# Antibody variants against the sporulation protein YabP

A phenylalanine on a β-strand, with acidic residues on either side of it, is the most distinctive feature of this site on YabP, a sporulation protein from Bacillota. The site also takes in a second stretch of strand, where isoleucine and leucine are interspersed with polar residues.

Target sequence: MVEQGKGKRQELHLFQRKLLEISGVQNVESFDSEEFLLQTELGHLTIRGQNLHIKNLNLEQGLVSIEGLVNSLSYLEPGSHSSNKGFLGKLFR

The binder is an antibody Fv. HC and LC mark its heavy- and light-chain residues, numbered sequentially along each chain.

Starting design: VH: EVQLVQSGAEVKKPGSSVKVSCKASGGSISDAIVSWVRQAPGQGLEWMGGIIPTFGEKNYAQKFQGRVTITADESTSTAYMELSSLRSEDTAVYYCARSSNKGISVYIWGQGTLVTVSS VL: NFMLTQPHSVSESPGKTVTISCTRSSGSIGSRHVYWYQQRPGSAPTTVIYRDDERPSGVPDRFSGSIDSSSNSASLTISGLKTEDEADYYCQSFGGNMFHMVFGGGTKLTVL

Here is the predicted structure of the unmutated complex.
């Protein structure tokens, strides 16, 4: 990976479903052991799994590493969120 | 059970700086997100900034950008907030609050530190 | 950027139920968790509700939180009001990042 992390180039590297390294992250909007919500210029990125935790974090460089069992990764377009997210909680954050 | 104990009240002159400490006892700040919130007399709660000590990641409210510095020392389990160029409207009770860096949940609050800025 | 709007004050008699609203000005209330804090006079805030509707250990079950997507608001409901519930109550959510706490203006609860 050649790019400085924040703002320009996004890459996702997932190793054995247990380590996820992400560049191009603008910020972390929310996180817990089952889900992360990341803001990027390419849209919001939701990561879901089990026993997730931050392994490394450097938002000046736009870098986030997440350790745990990764179940899914989903991009959402800006403004495409469902209005009933409060009822479904962590699944639609 | 983790408790947050803050440094004592301070009286400061306009133009000076104050550094408030927030020590975790009964635990550590290595697994924490620490936030700083102030409350002017008779007013509501106002967020100033926060830090995740393990990663050194921090963020400041735009209103305080350039005047606030938030730091932490994991070896002493202590977070710090320094506010410079003090003015009378900075008179407030300054709180630290802590939640988990594994996922934000319950916030535990320090007892507060009164900072009075007067000539 | 958004604001959380609370009524300035509410009052109710002991034994009754009160609901304190927290309305978000833009963006969905459900997009981030809502927290509620109690602050008695001269004291630090304490958490009474976290993650919309969860109670910390030691908070009585007469405190409850809820989200209403149709009014874009959160609510704190206190049933069986006691005189010790007289306090200021603040809702809080998060702005554009995990550090950015956004507080409501606070509600003074008087128990008559």
């Amino acid at each position: 990976m050649v790019e400085q992390g924040k703002g320009k180039r996004q890459e996702l590297h997932l190793f054995q479903r247990k380590l996820l390294e992400i560049s191009g992250v603008q910020n972390v909007e929310s996180f817990d052991s089952e889900e992360f919500l990341l803001q990027t210029e390419l849209g919001h990125l939701t990561i879901r799994g089990q026993n997730l935790h931050i392994k490394n974090l450097n938002l000046e460089q736009g870098l986030v590493s997440i350790e745990g069992l990764v179940n899914s990764l989903s991009y959402l377009e800006p403004g495409s969120h469902s209005s009933n997210k409060g009822f479904l909680g962590k699944l639609f954050r | 059970e983790v408790q947050l104990v803050q440094s004592g009240a301070e009286v400061k002159k306009p133009g000076s700086s104050v550094k408030v400490s927030c020590k975790a006892s009964g635990g550590s700040i290595s697994d924490a997100i620490v936030s700083w919130v102030r409350q002017a007399p008779g007013q509501g709660l106002e967020w100033m900034g926060g830090i995740i000590p393990t990663f050194g990641e921090k963020n400041y409210a735009q209103k305080f950008q350039g005047r606030v510095t938030i730091t932490a020392d994991e070896s002493t389990s202590t977070a710090y907030m320094e506010l410079s160029s003090l003015r009378s409207e900075d008179t407030a009770v300054y709180y630290c609050a802590r939640s988990s860096n594994k996922g934000i949940s319950v916030y535990i609050w320090g007892q507060g530190t009164l900072v009075t800025v007067s000539s | 950027n958004f604001m959380l709007t609370q009524p300035h004050s509410v009052s109710e008699s002991p034994g009754k139920t009160v609901t304190i609203s927290c309305t978000r000005s833009s963006g969905s209330i459900g997009s981030r968790h809502v927290y509620w804090y109690q602050q008695r006079p001269g004291s630090a805030p304490t958490t009474v509700i976290y993650r919309d509707d969860e109670r910390p250990s030691g908070v009585p079950d007469r405190f409850s939180g809820s989200i209403d997507s149709s009014s874009n608001s959160a609510s704190l409901t206190i049933s069986g009001l006691k005189t010790e519930d007289e306090a200021d109550y603040y809702c809080q959510s998060f702005g554009g990042n995990m550090f950015h706490m956004v507080f409501g203006g606070g509600t003074k609860l008087t128990v008559l």

All structures and binding effects here are predicted by computation, and none is measured.

At the start, HC Phe55 and HC Glu57 lie along the target from Ile54 to Leu59, and HC Lys102 rests on target His53. LC Met98 sits against target Val28 and Phe31, LC Arg32 pairs with target Glu29, and the backbone of LC Gly96 hydrogen bonds to target Asn27. Each variant makes one replacement in the best design so far and is compared with it.

## LC H33R

Replacing LC His33 in CDR-L1 with arginine makes the modelled interaction stronger. The histidine has no steady contact with YabP, whereas the arginine forms salt bridges with target Asp32 and Glu34. The pose shifts, and LC Arg51 also settles against Asp32. Histidine is mostly uncharged at neutral pH, so the likely benefit is a full positive charge beside an acidic patch. The replacement is carried forward.

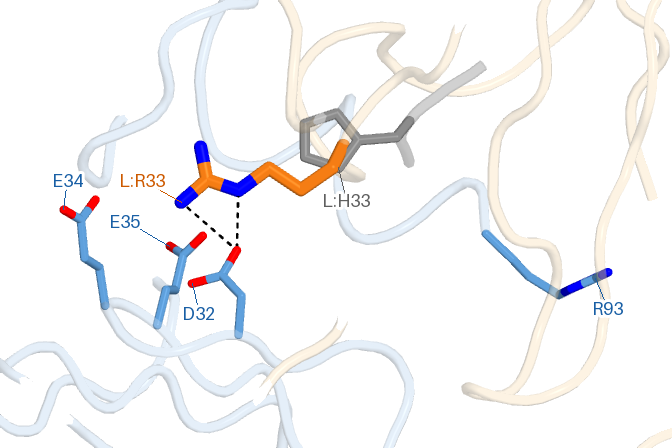
LC H33R, with the old side chain in gray, the new one in orange, and target Asp32, Glu34, Glu35 and Arg93 in blue. Dashes in these pictures mark polar contacts in a single prediction; the description keeps to bonds found in a majority of the models.

## HC F55I

With isoleucine in place of HC Phe55 in CDR-H2, the modelled interaction gets weaker. The ring covers target Ile54, Lys55, Asn56 and Leu57, while isoleucine reaches only Ile54 and Leu57. A smaller, branched side chain probably cannot span this strand as a flat ring does.

The pose shifts too. HC Ile33 and HC Ile52 gain contact around target Phe31, but hydrogen bonds from HC Glu57 and HC Ile104 to the target backbone disappear, as does the packing of LC Arg51 against target Asp32. Phenylalanine stays.

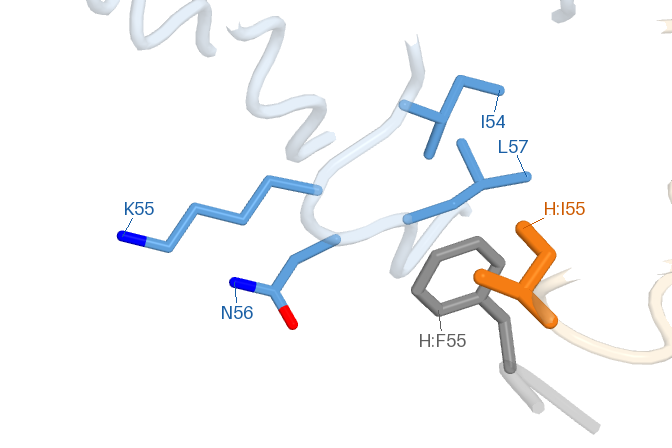
HC F55I beside target Ile54, Lys55, Asn56 and Leu57.

## LC G96K

Lysine at LC Gly96 in CDR-L3 leaves the modelled interaction about the same. Although the pose shifts, both residues hydrogen bond to target Asn27 through their backbone, and the added side chain finds no partner. Glycine is kept.

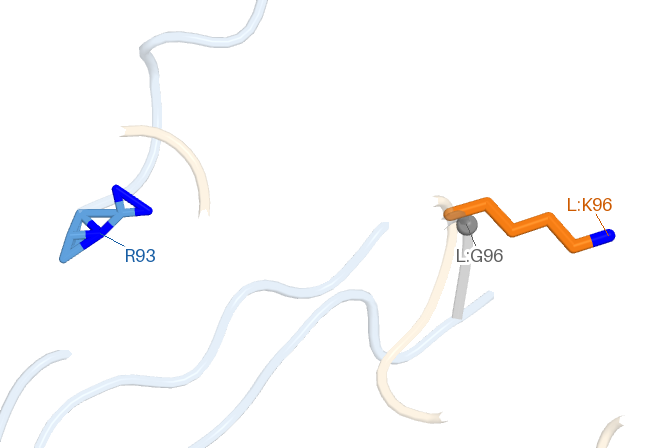
LC G96K, shown with target Arg93.

## LC R51F

The modelled interaction weakens when LC Arg51 in CDR-L2 becomes phenylalanine. Arginine lies against target Asp32, forms a salt bridge with it and hydrogen bonds to target Ser33. The ring keeps only the packing. In the shifted pose, HC Ile33 meets target Phe31, while LC Arg32 no longer packs against target Glu29. A plausible reading is that a side chain with no polar group suits these polar surroundings poorly. Arginine remains.

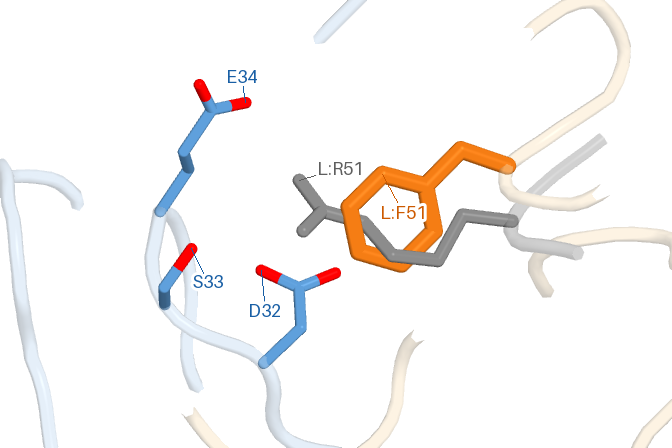
LC R51F with target Asp32, Ser33 and Glu34.

## LC S28H

Changing LC Ser28 in CDR-L1 to histidine makes no clear difference to the modelled interaction. Serine grazes target Asn84 and Lys90, and histidine grazes target His81 instead. One marginal contact is traded for another, and the replacement is dropped.

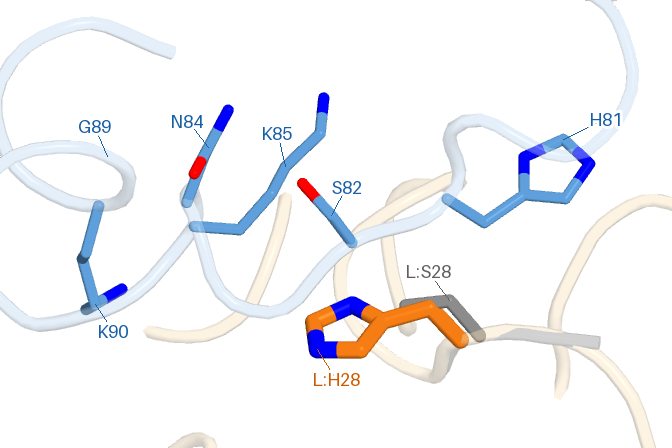
LC S28H near target residues including His81, Asn84 and Lys90.

## LC F94N

Asparagine in place of LC Phe94 in CDR-L3 strengthens the modelled interaction. Either residue only brushes target Glu29, so the local contacts do not explain the gain. The pose does shift, bringing HC Ile33 against target Phe31. Removing a bulky ring may let the antibody seat itself better, although that same new contact also appears in the weaker HC F55I and LC R51F variants. This becomes the best design so far.

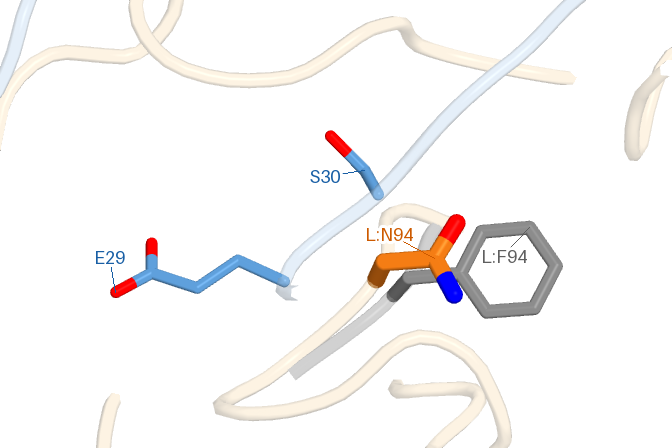
LC F94N next to target Glu29 and Ser30.

## HC S30R

Arginine at HC Ser30 in CDR-H1 gives a weaker modelled interaction. Neither residue makes lasting contact with YabP. Elsewhere, the backbone hydrogen bond between HC Lys102 and target Ser33 is lost, which suggests an indirect effect, but the cause is unclear. Serine is retained.

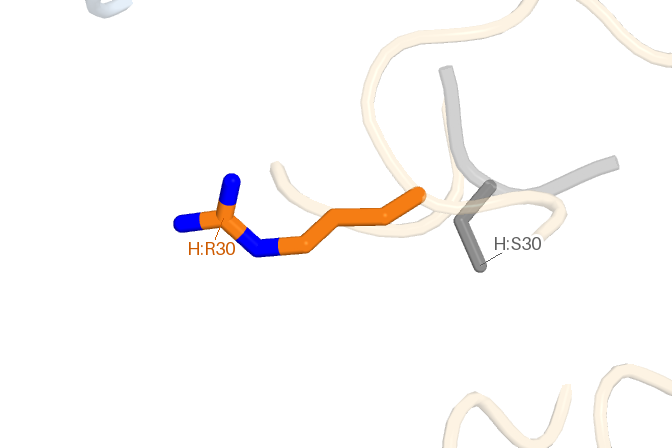
HC S30R, with no target residue close enough to be drawn.

## LC G30E

The modelled interaction is essentially unchanged with glutamate at LC Gly30 in CDR-L1. Glycine skims target Ser83, Lys85 and Gly86, and glutamate skims only Gly86. The new acid forms no salt bridge with the nearby lysine, and it is not carried forward.

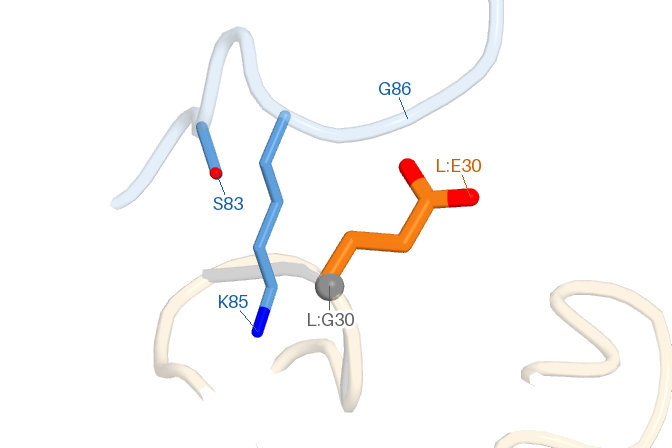
LC G30E alongside target Ser83, Lys85 and Gly86.

## HC K102M

When methionine replaces HC Lys102 in CDR-H3, the modelled interaction holds level. The backbone hydrogen bond with target Ser33 survives. Methionine adds packing against target Ser33 and Asn51, and HC Ile104 picks up target Ser30, yet these extra contacts bring no clear benefit. Lysine stays, though its charge appears dispensable.

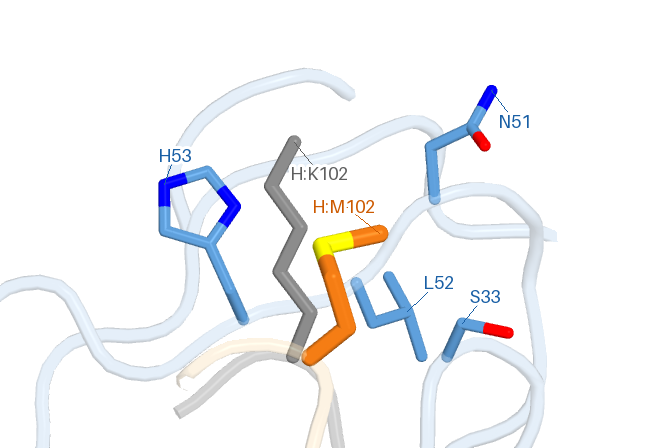
HC K102M with target Ser33, Asn51, Leu52 and His53.

## HC S99R

Replacing HC Ser99 in CDR-H3 with arginine makes the modelled interaction much stronger. Serine has no stable target contact. Arginine lies against target Phe31 and hydrogen bonds to its backbone, while HC Asn101 and LC Met98 both gain packing against target Ile54.

Arginine's long stem and hydrogen-bonding tip probably let it engage Phe31 across a gap that serine cannot bridge. The gain comes despite the loss of backbone hydrogen bonds from HC Lys102 to target Ser33 and from HC Ile104 to target Phe31. The variant becomes the best design so far.

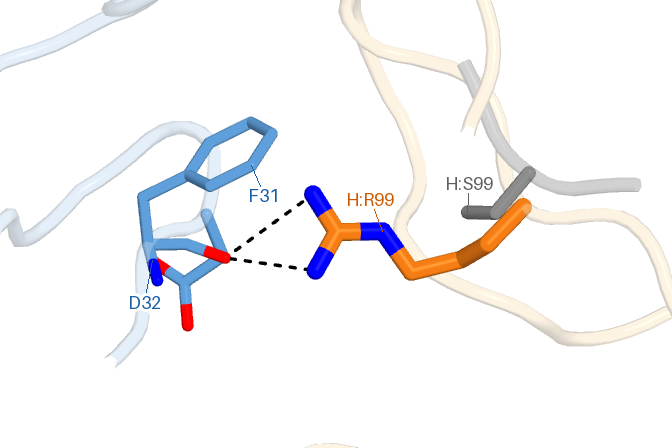
HC S99R beside target Phe31 and Asp32.

## LC N94T

Threonine at LC Asn94 neither strengthens nor weakens the modelled interaction appreciably. By now the asparagine rests against target Ser30, and threonine does likewise. Either compact polar residue seems to fit this spot in CDR-L3, and asparagine is kept.

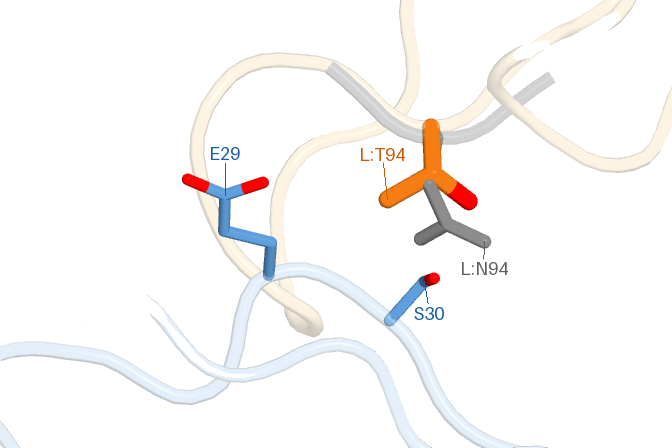
LC N94T, shown with target Glu29 and Ser30.

## LC R51E

Reversing the charge of LC Arg51 with glutamate leaves the modelled interaction about where it was. In the best design so far, arginine packs against target Asp32 and Glu34 and forms salt bridges with them. Glutamate still touches Asp32 but puts a negative charge close to both acids.

In exchange, its backbone hydrogen bonds to target Lys85, and LC Arg33 and LC Asp52 also meet that lysine. These contacts may offset the repulsion. Lost positive charge alone therefore seems an incomplete explanation for LC R51F. Arginine is retained.

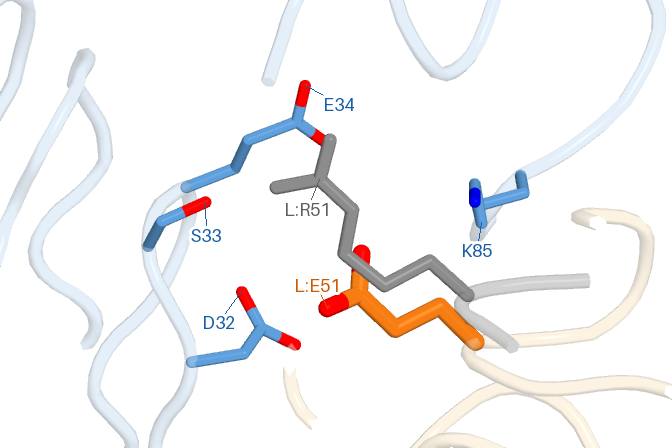
LC R51E with target Asp32, Ser33, Glu34 and Lys85.

## LC D52N

Swapping LC Asp52 in CDR-L2 for asparagine has little effect on the modelled interaction. Aspartate forms a salt bridge with target Lys90, whereas the neutral amide has no regular partner in the shifted pose. That bridge apparently adds little overall, as is common for charge pairs that compete with water. Aspartate stays.

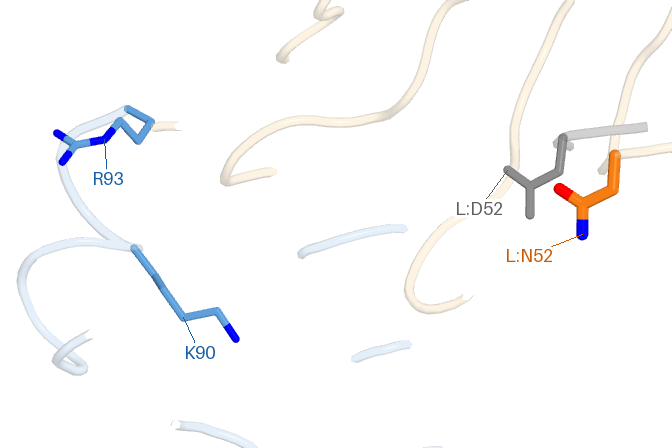
LC D52N near target Lys90 and Arg93.

## LC D52P

With proline at LC Asp52, the modelled interaction again stays about the same. The bridge to target Lys90 goes and the pose shifts. LC Arg32 trades its salt bridge with target Glu29 for bridges with Asp32 and Glu34 and packing against Glu35, while LC Arg51 stops packing against Asp32. The acidic patch seems able to accept more than one arrangement of arginines. Proline is not adopted.

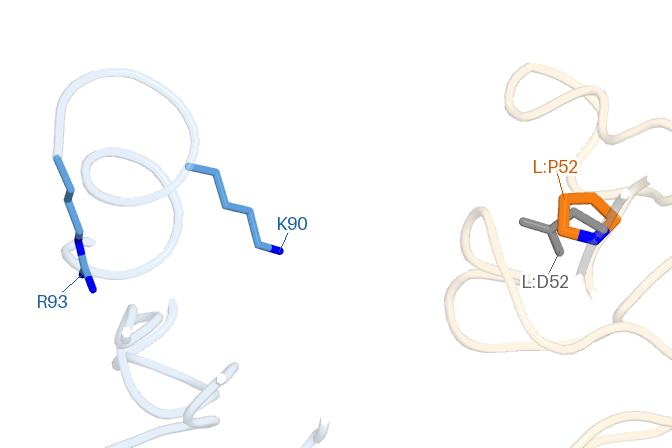
LC D52P, shown with target Lys90 and Arg93.

## LC R33K

Lysine in place of LC Arg33 gives a modelled interaction of similar strength. At this stage, arginine forms salt bridges with target Asp32 and Glu35 and leans on Glu35, but it also sits near the positive target Arg93. Lysine makes only glancing contact with those acids. This suggests that a positive charge in the area matters more than exact pairing, and less repulsion from Arg93 may also compensate. Arginine remains.

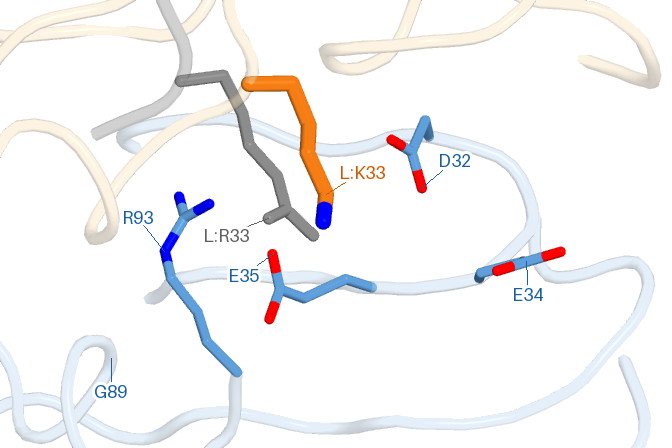
LC R33K among target Asp32, Glu34, Glu35, Gly89 and Arg93.

## LC S31D

No clear change in the modelled interaction follows from replacing LC Ser31 in CDR-L1 with aspartate. Serine just reaches target Leu37, and aspartate adds equally faint contacts with target His81 and Lys85. The position looks peripheral, and serine is kept.

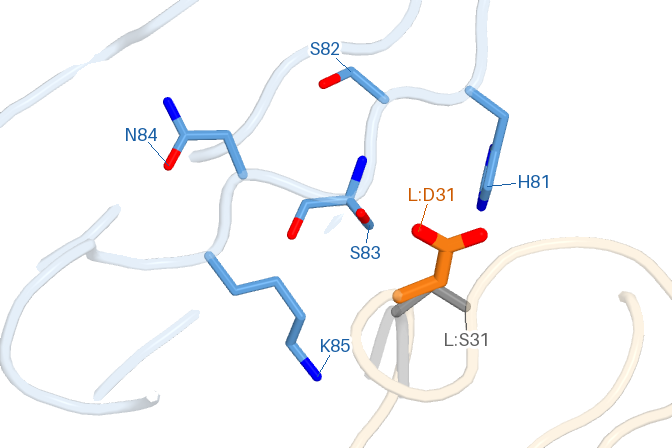
LC S31D beside the target stretch from His81 to Lys85.

## LC G96Y

The modelled interaction holds steady with tyrosine at LC Gly96. As with lysine, the backbone hydrogen bond to target Asn27 persists and the side chain adds no contact. This CDR-L3 position seems to tolerate bulk without using it, so glycine stays.

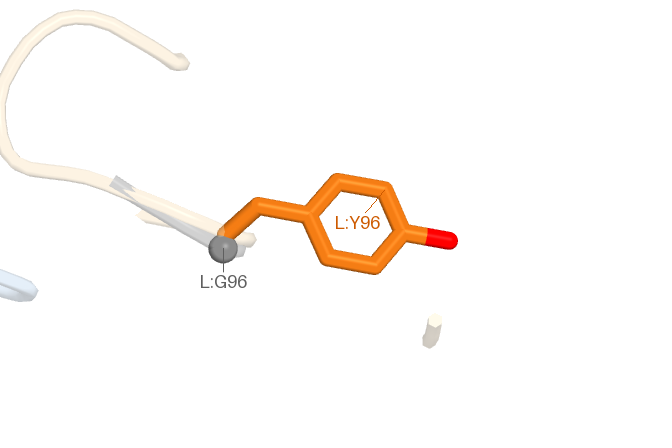
LC G96Y, with no target residue near enough to appear.

## HC F55Y

Tyrosine at HC Phe55 leaves the modelled interaction much as it is. Its ring covers the same stretch of target, Ile54 through Leu57, and it adds hydrogen bonds to the backbone of target Ile54 and Lys55. Those bonds may only repay the cost of taking a hydroxyl out of water. Together with HC F55I, this points to the aromatic ring as the useful feature. Phenylalanine is retained.

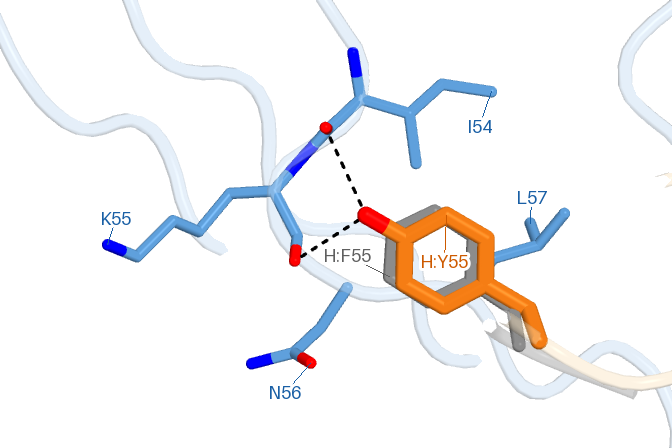
HC F55Y alongside target Ile54, Lys55, Asn56 and Leu57.

## The design with LC H33R, LC F94N and HC S99R

The best design overall carries these three replacements, and its modelled interaction is much stronger than that of the starting design. Its interface is predicted with confidence, though whether it really binds is unknown.

Final design: VH: EVQLVQSGAEVKKPGSSVKVSCKASGGSISDAIVSWVRQAPGQGLEWMGGIIPTFGEKNYAQKFQGRVTITADESTSTAYMELSSLRSEDTAVYYCARRSNKGISVYIWGQGTLVTVSS VL: NFMLTQPHSVSESPGKTVTISCTRSSGSIGSRRVYWYQQRPGSAPTTVIYRDDERPSGVPDRFSGSIDSSSNSASLTISGLKTEDEADYYCQSNGGNMFHMVFGGGTKLTVL

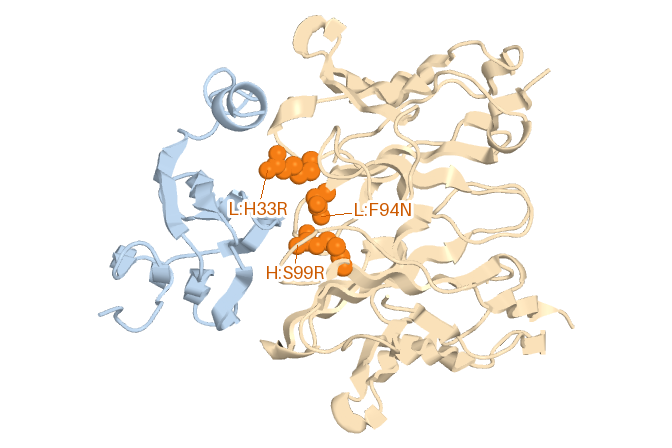
The whole final complex, with YabP in pale blue, the binder in pale orange and the side chains that differ from the start as orange spheres.

## What YabP wants from a binder

The predictions favor a binder that surrounds target Phe31. Arginine at HC position 99 gives the largest predicted gain, combining packing with a hydrogen bond to the target backbone. The hydrophobic HC Ile33 and LC Met98 lie against the same residue, and LC Met98 also pairs its backbone with target Val28 and Glu29. Along target Ile54 to Leu57, the preference is for an aromatic ring at HC position 55, either phenylalanine or tyrosine, with HC Asn101 and HC Glu57 hydrogen bonding to the target backbone nearby.

The target acids Glu29, Asp32, Glu34 and Glu35 are met by LC Arg32, Arg33 and Arg51. LC position 33 favors a positive side chain, either arginine or lysine, while LC position 51 accepts arginine or glutamate. LC position 94 favors a compact polar residue such as asparagine or threonine.

The predictions argue against isoleucine at HC position 55, phenylalanine at LC positions 51 and 94, and arginine at HC position 30. They show little to gain from the replacements tried at LC positions 28, 30, 31, 52 and 96 or at HC position 102, even where new contacts appear.